# Nanobody changes at the interface with RelE

The target is the mRNA-degrading endonuclease RelE of the RelBE toxin-antitoxin system, from Actinomycetes.

Target sequence: MSQAYEVRLASPARRDLRSVPPRIVPAIVEFLYGELARNPKRVGKALERELEGYWSARRGPYRIIYRIDDDQLIVLVVNVDHRADVYRPR

Starting nanobody binder, numbered sequentially along the chain: QVQLVESGGGLVQAGGSLRLSCAASGFTYKPLMLHWYRQAPGKEREWVAAIILRLPITHYADSVKGRFTISRDNAKNTVYLQMNSLKPEDTAVYYCNVHSRGPDGEFSQYWGQGTQVTVSA

Structure prediction before any mutation:
């Protein structure tokens, strides 16, 4: 099995992970180094306007904000936020 | 064949220290995360501490924060749990639990057999 992108976490994302409840951490980390690493453009959506250049994906009640560097094949995760609006339609 | 072997348990007096080891072997891919759990007689298994190995980032249960520390020896594929200022309520069987990709490329969990820690008053 190969991964197409190297996943790195920026300082805000590292801080976010320290605050995630321990029971939830495995699911988020497996997503980051699993599907996000393999298919970052498929599992998320490109953001617009003031967040242009960023992408967003969802894992349960958490939103993952990241950038994609296609030249270096890097996904830089910048936030892992708990979403207050968990009722938002998908 | 994946194996996780805990060691370093034993009998220690309150206020003492122990270092537990979790030796990992047989993984197709490098482990992603390692957790320590413990289970006292008649109680449910309780999460104690975790390390996300690639970063690394550590997490600790409130009941052990400041007393327990995870470290690792990359050369030996071994993760340690240093337990200081031990209390009788720390008495339990301690288990390591690893998340890693299996041969099929999917994430799986693996458990060790446990090591007994007994803290006397």

All structures and binding effects here are model predictions, and experiments might show something different.

## Binder loops along the target helices

Introduced into the starting design, which serves as the first reference, H35E, H59F and F107K produce a predicted loss in binding. In CDR2, binder His59 hydrogen-bonds to the backbone of target Leu17. Phenylalanine packs against target Leu17, Arg18 and Val25 but cannot form that bond. Binder Glu35 in CDR1 only grazes target Pro26, as histidine does, and Lys107 in CDR3 keeps the contact with target Glu30. Binder Leu32 and Met33 also lose target Val29, and Leu55 loses its backbone hydrogen bond to target Arg14, so the cost may be spread across the interface.

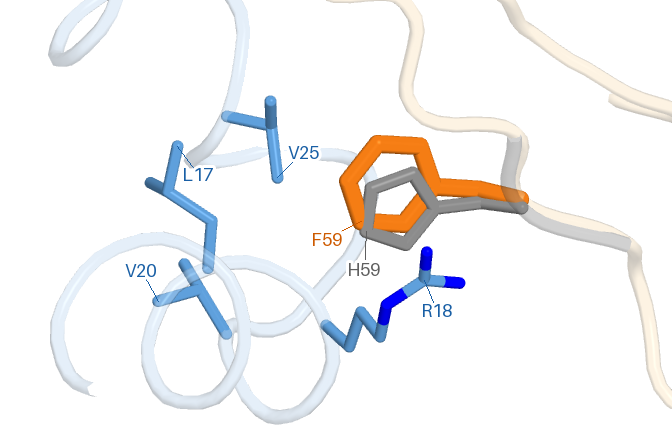
H59F beside target Leu17, Arg18, Val20 and Val25, with the old side chain gray, the new one orange and target residues blue. Here and below, any dashes link polar atoms that lie close in one sampled model; the text counts only contacts that most of the models share.

M33W, P56Q and R101E, compared with the reference, produce much looser predicted binding. The mutant has no reliable pose, so its contacts are unknown. In the reference, binder Met33 in CDR1 rests on target Pro26 and Val29, where tryptophan may be too bulky. Binder Arg101 in CDR3 hydrogen-bonds to the backbone of target Tyr33, while Pro56 in CDR2 has no stable contact. Glutamate would remove the like-charge pairing of Arg101 with target Arg38, but could not donate the hydrogen bond.

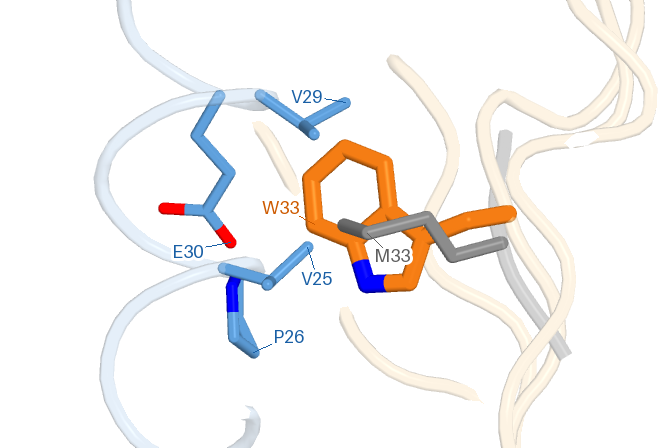
M33W with target Val25, Pro26, Val29 and Glu30.

As a result of H59W, G105W and F107H, much predicted affinity is lost, and the model cannot place the binder with confidence. Tryptophans replace binder His59 and Gly105, a CDR3 residue that just brushes target Arg38, while a smaller, more polar ring replaces Phe107 over target Glu30. Crowding is a possible cause.

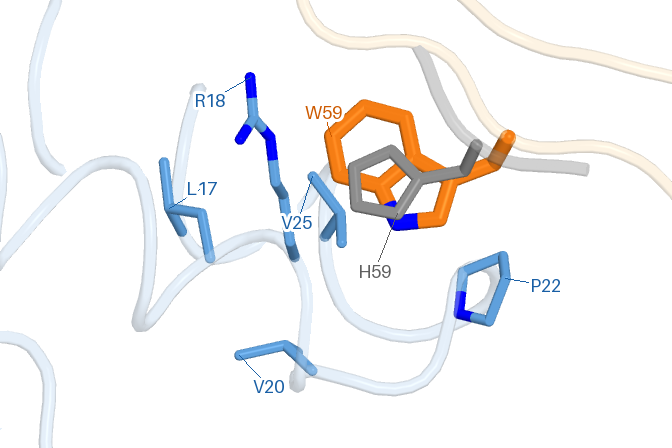
H59W with target Leu17, Arg18, Val20, Pro22 and Val25.

With Y29F, M33D and R101L, binding drops sharply in the model and no dependable pose emerges. Binder Tyr29 in CDR1 has no steady contact to lose. Aspartate, however, brings a charge to a position facing nonpolar target Pro26 and Val29, and leucine cannot reproduce the hydrogen bond of binder Arg101.

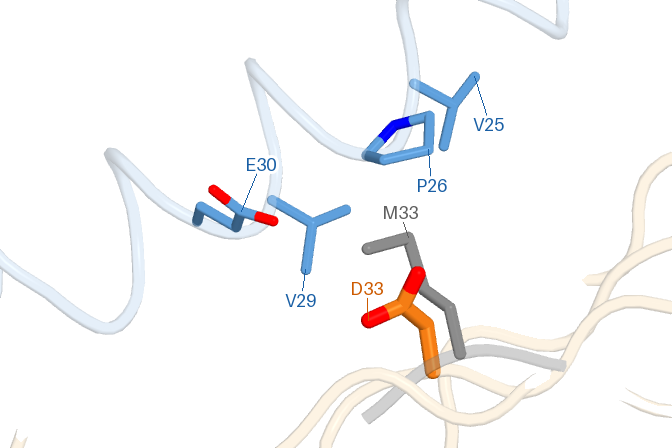
M33D with target Val25, Pro26, Val29 and Glu30.

## The binder's CDR2 tip and CDR3

L55F with R101L, compared with the reference, is predicted to reduce affinity. Binder Leu55 packs on target Leu9 and makes a backbone hydrogen bond to Arg14. Phenylalanine packs on target Leu9, Arg14 and Tyr33 without that bond. Binder Leu101 only skims target Tyr33, giving up the arginine's hydrogen bond. Binder Phe107 gains target Gly34, but Leu32 in CDR1 loses target Val29 and Glu30. The separate effects of the two changes are unresolved.

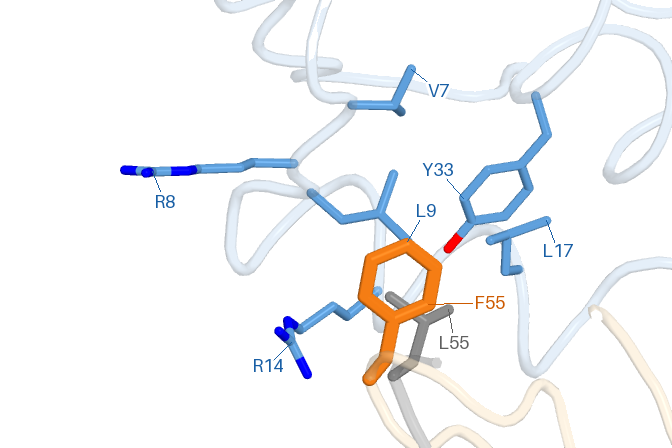
L55F with target Val7, Arg8, Leu9, Arg14, Leu17 and Tyr33.

Introduced into the reference, P56G and S108K produce a predicted gain in binding. Neither position, in CDR2 and CDR3 respectively, contacts the target steadily before or after. Their neighborhoods do shift: binder His59 gains target Pro22, and Phe107 gains target Gly34. Glycine may let CDR2 settle differently, but the contacts do not establish a cause. This mutant becomes the reference.

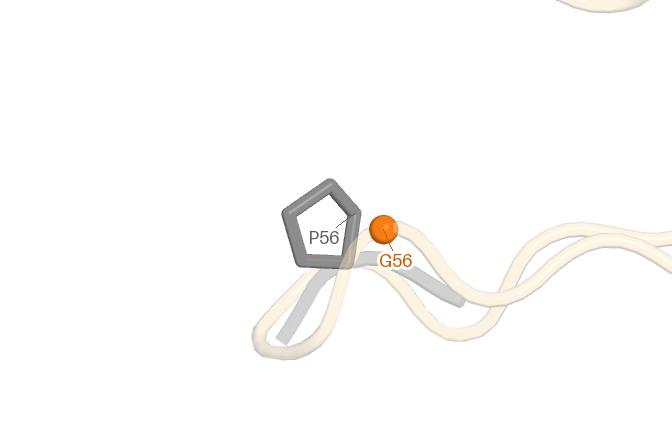
P56G, with no target residue close enough to be drawn.

L55S and F107Y, compared with the new reference, produce much looser predicted binding. Binder Ser55 keeps the backbone hydrogen bond to target Arg14 but no longer packs on Leu9, suggesting that the bond alone is insufficient. Binder Tyr107 retains target Glu30 and loses Gly34, while Arg101 loses its hydrogen bond to target Tyr33.

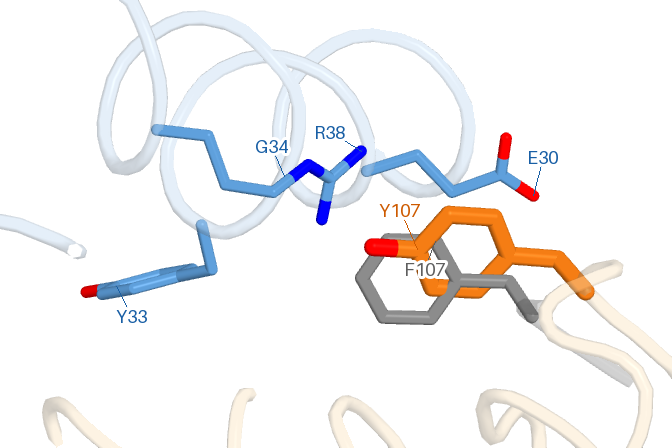
F107Y with target Glu30, Tyr33, Gly34 and Arg38.

As a result of L55M, H59Y and R101Y, predicted affinity is lost. Binder Met55 keeps the leucine's contacts and adds target Leu17 and Tyr33. Binder Tyr59 preserves the bond to the target Leu17 backbone and packs more widely. Binder Tyr101 packs on target Glu30 and Gly34, bonding to the backbone of Glu30 instead of Tyr33. Other gains involve target Val25 and Pro26, but binder His99 in CDR3 loses its hydrogen bond to target Glu30, Leu32 loses Glu30, and Ile57 loses target Arg18. The added packing apparently does not make up for what is displaced.

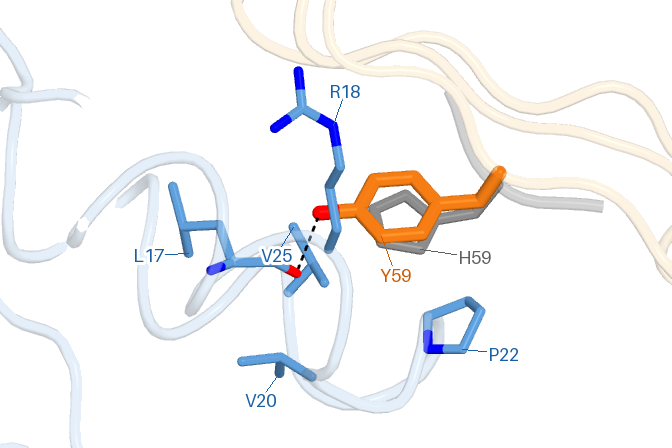
H59Y with target Leu17, Arg18, Val20, Pro22 and Val25.

## Binder residues around target Val29 and Tyr33

With L32M, R54W and I57L, modelled binding falls steeply and the pose becomes uncertain. In the reference, binder Leu32 lies against target Val29, Glu30 and Tyr33. In CDR2, Arg54 packs on target Tyr33, and Ile57 on target Arg14, Leu17 and Arg18. All the replacements are hydrophobic, so shape may be the difficulty, particularly with the large tryptophan.

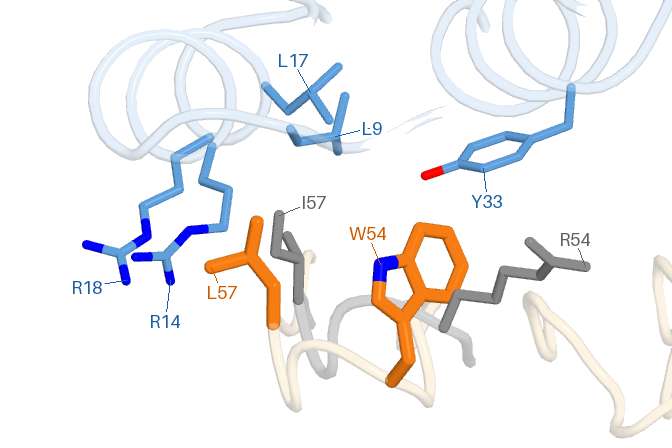
I57L and R54W with target Leu9, Arg14, Leu17, Arg18 and Tyr33.

M33S, I52L and R101L, compared with the reference, are predicted to reduce affinity greatly, leaving no trustworthy pose. Binder Ile52 in CDR2 covers target Val25 and Val29, beside the patch held by Met33. Serine shortens one side chain and leucine shifts the branching of the other, which could loosen this hydrophobic cluster. The side chain that bonds to the target Tyr33 backbone is also removed.

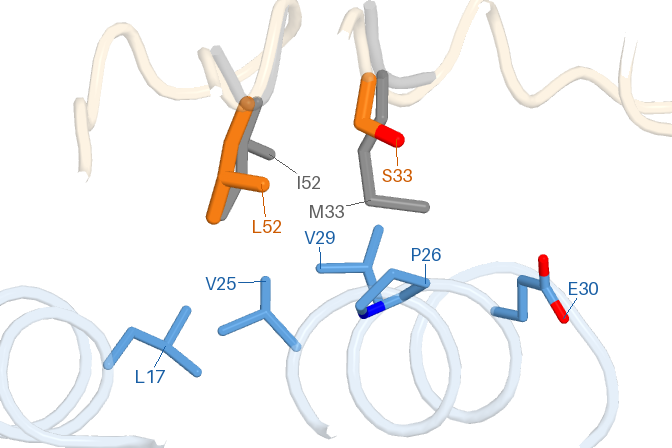
I52L and M33S with target Leu17, Val25, Pro26, Val29 and Glu30.

Introduced into the reference, I52K and F107H produce a large predicted loss in binding, with no settled pose. Lysine puts a charge where binder Ile52 meets the target valines, and burying it would probably be costly. Histidine offers less nonpolar surface than binder Phe107 to target Glu30 and Gly34.

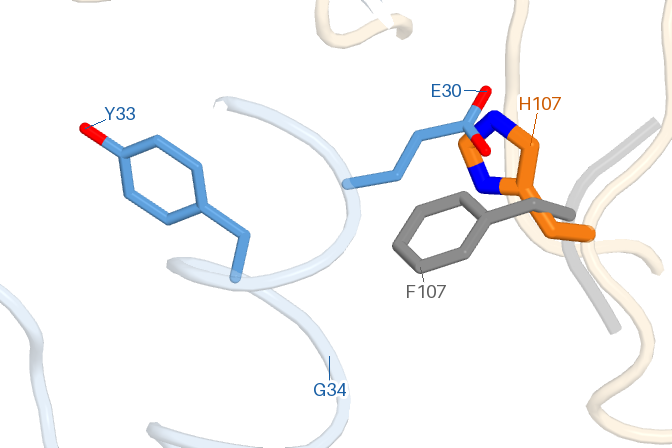
F107H with target Glu30, Tyr33 and Gly34, the mutant overlaid on the earlier design's pose.

I52E and F107I, compared with the reference, produce far looser predicted binding, and the binder's placement is again unreliable. The opposite charge at binder position 52 fares poorly too, as expected for a site facing target Val25 and Val29. Isoleucine keeps binder position 107 hydrophobic but lacks the flat ring that lies over target Gly34.

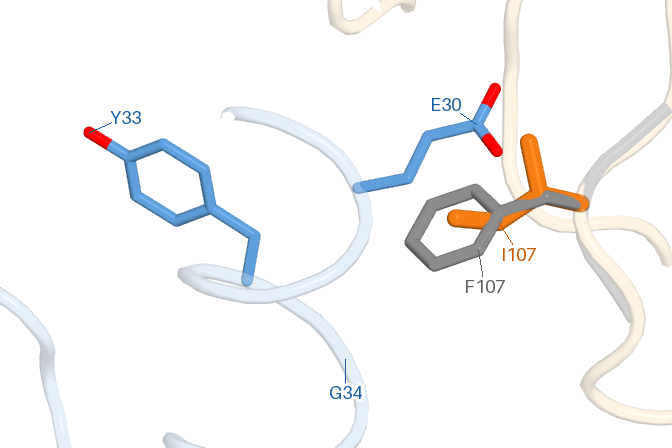
F107I with target Glu30, Tyr33 and Gly34, the mutant overlaid on the earlier design's pose.

## Binder CDR1 and CDR2 between the target strand and helices

As a result of R54Q, L55F and I57V, predicted affinity is gained. Where binder Arg54 only packs on target Tyr33, glutamine hydrogen-bonds to Tyr33 and to the backbone of Val7 in the target strand. Binder Phe55 packs on target Arg8 and Leu9 in that strand, giving up the backbone bond to Arg14. The smaller binder Val57 keeps target Arg14 but releases Leu17 and Arg18. Binder Met33 gains target Val25, and His99 adds packing on target Glu30 as Leu32 loses it. Because L55F also appears in an earlier, unfavorable mutant, the benefit plausibly depends on its partners. All three changes enter the reference.

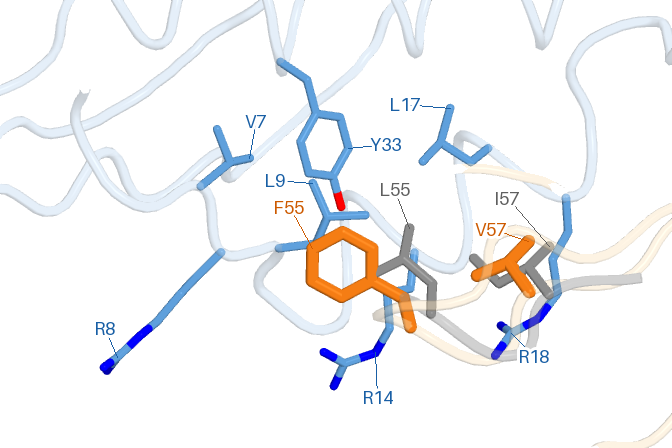
L55F and I57V with target Val7, Arg8, Leu9, Arg14, Leu17, Arg18 and Tyr33.

With L32E and I52M, binding to the target drops far below the new reference in the model, and no clear pose remains. Glutamate introduces charge where binder Leu32 meets target Val29 and Tyr33. Methionine keeps position 52 nonpolar, but its longer, flexible chain may fit the target valines less well.

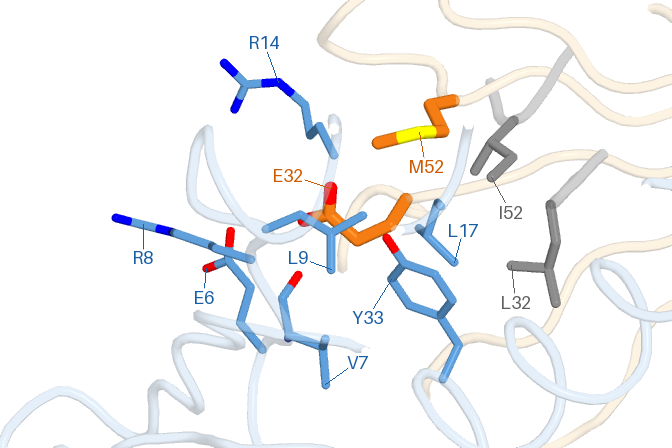
I52M and L32E with target Glu6, Val7, Arg8, Leu9, Arg14, Leu17 and Tyr33.

Y29T, L32Y and F55R, compared with the reference, are predicted to reduce affinity severely, and the complex is poorly defined. Binder Tyr29 has only a glancing contact with target Met1. Tyrosine may crowd the site of binder Leu32, while arginine in place of Phe55 brings positive charge near target Arg8 and Arg14.

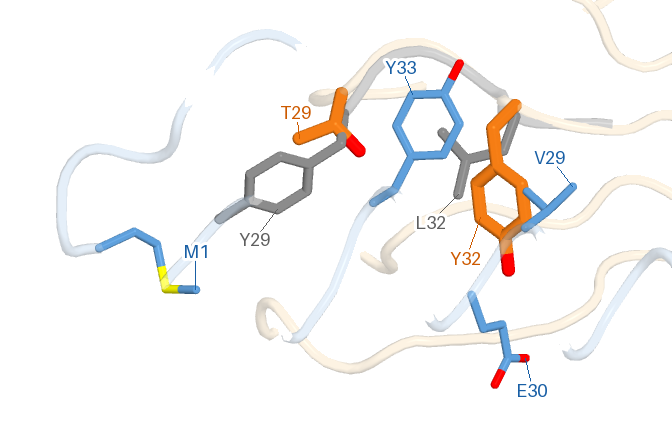
L32Y and Y29T with target Met1, Val29, Glu30 and Tyr33, the mutant overlaid on the earlier design's pose.

Introduced into the reference, F55D and H59L produce a large predicted loss in binding. Binder Asp55 loses target Arg8 but keeps Leu9, forms a salt bridge and backbone hydrogen bond with Arg14, and bonds to Tyr33. Binder Leu59 retains target Arg18 and Val25 but loses Pro22 and the bond to the Leu17 backbone. Binder Gln54 and Arg101 both lose their hydrogen bonds to target Tyr33, and Ile52 loses target Val25. The salt bridge appears not to compensate.

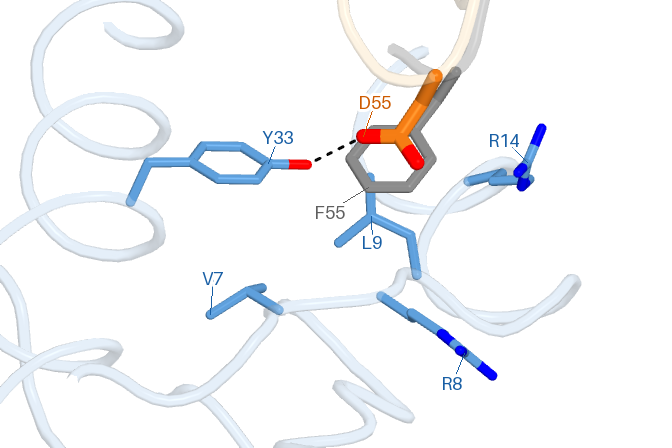
F55D with target Val7, Arg8, Leu9, Arg14 and Tyr33.

L32F, I52F and R101W, compared with the reference, produce much looser predicted binding and no credible pose. Aromatic rings replace binder Leu32 and Ile52, which share target Val29, and Arg101 at the target Tyr33 backbone. Their combined bulk may keep the surfaces from closing.

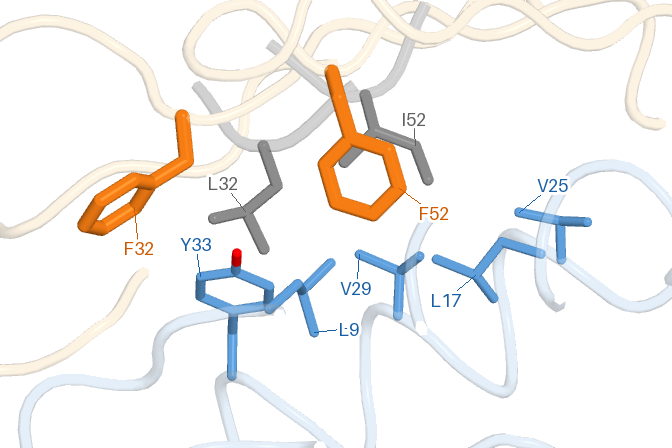
I52F and L32F with target Leu9, Leu17, Val25, Val29 and Tyr33.

As a result of I52R and F55G, a great deal of predicted affinity is lost, and the pose is undetermined. Arginine places a long, charged side chain opposite target Val25 and Val29, while glycine removes the ring that covers target Arg8 and Leu9. Either could account for the loss.

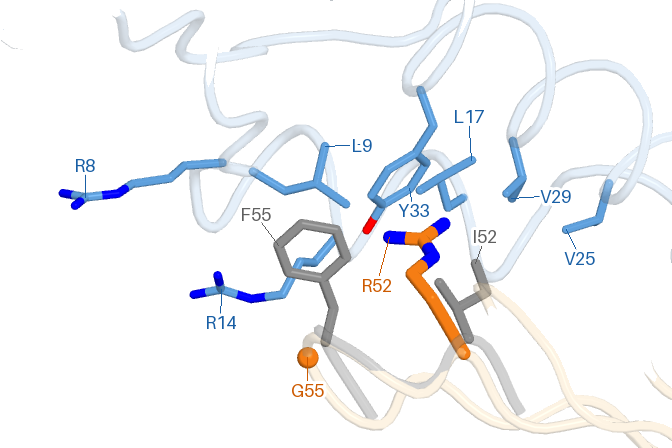
I52R and F55G with target Arg8, Leu9, Arg14, Leu17, Val25, Val29 and Tyr33, the mutant overlaid on the earlier design's pose.

## The complete interface

The best design carries R54Q, L55F, P56G, I57V and S108K. It is predicted to bind far better than the starting design, with a confidently modelled interface.

Final binder sequence: QVQLVESGGGLVQAGGSLRLSCAASGFTYKPLMLHWYRQAPGKEREWVAAIILQFGVTHYADSVKGRFTISRDNAKNTVYLQMNSLKPEDTAVYYCNVHSRGPDGEFKQYWGQGTQVTVSA

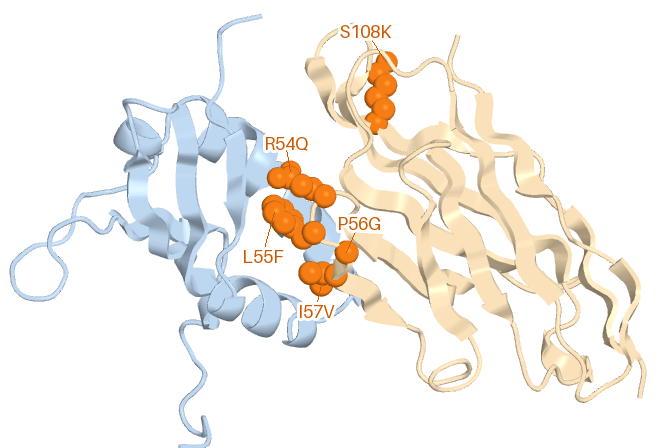
The whole final complex, with the target pale blue, the binder pale orange and side chains that differ from the start as orange spheres.

The predictions favor medium-sized hydrophobic side chains against the helical target surface of Val25, Pro26, Val29 and Tyr33. Binder Leu32, Met33 and Ile52 supply them, with framework Trp47 on target Pro22. Every mutant altering position 32, 33 or 52 lacks a reliable pose, even with conservative replacements, although each carries other changes too.

Around this core, the predictions favor hydrogen-bonding side chains: binder His59 to the target Leu17 backbone, His99 to Glu30, Arg101 to the Tyr33 backbone despite nearby Arg38, and Gln54 to Val7 and Tyr33. They also favor binder Phe55 on the target strand, accompanied by Gln54 and the compact Val57, and Phe107 over target Glu30, Tyr33 and Gly34. Binder Gly56 and Lys108 are favored as a pair, without direct contacts.

The model disfavors mutants that bring charge or aromatic bulk into the core, put small or charged residues at binder position 55, or trade the existing hydrogen bonds of His99 and Arg101 for extra packing or a salt bridge.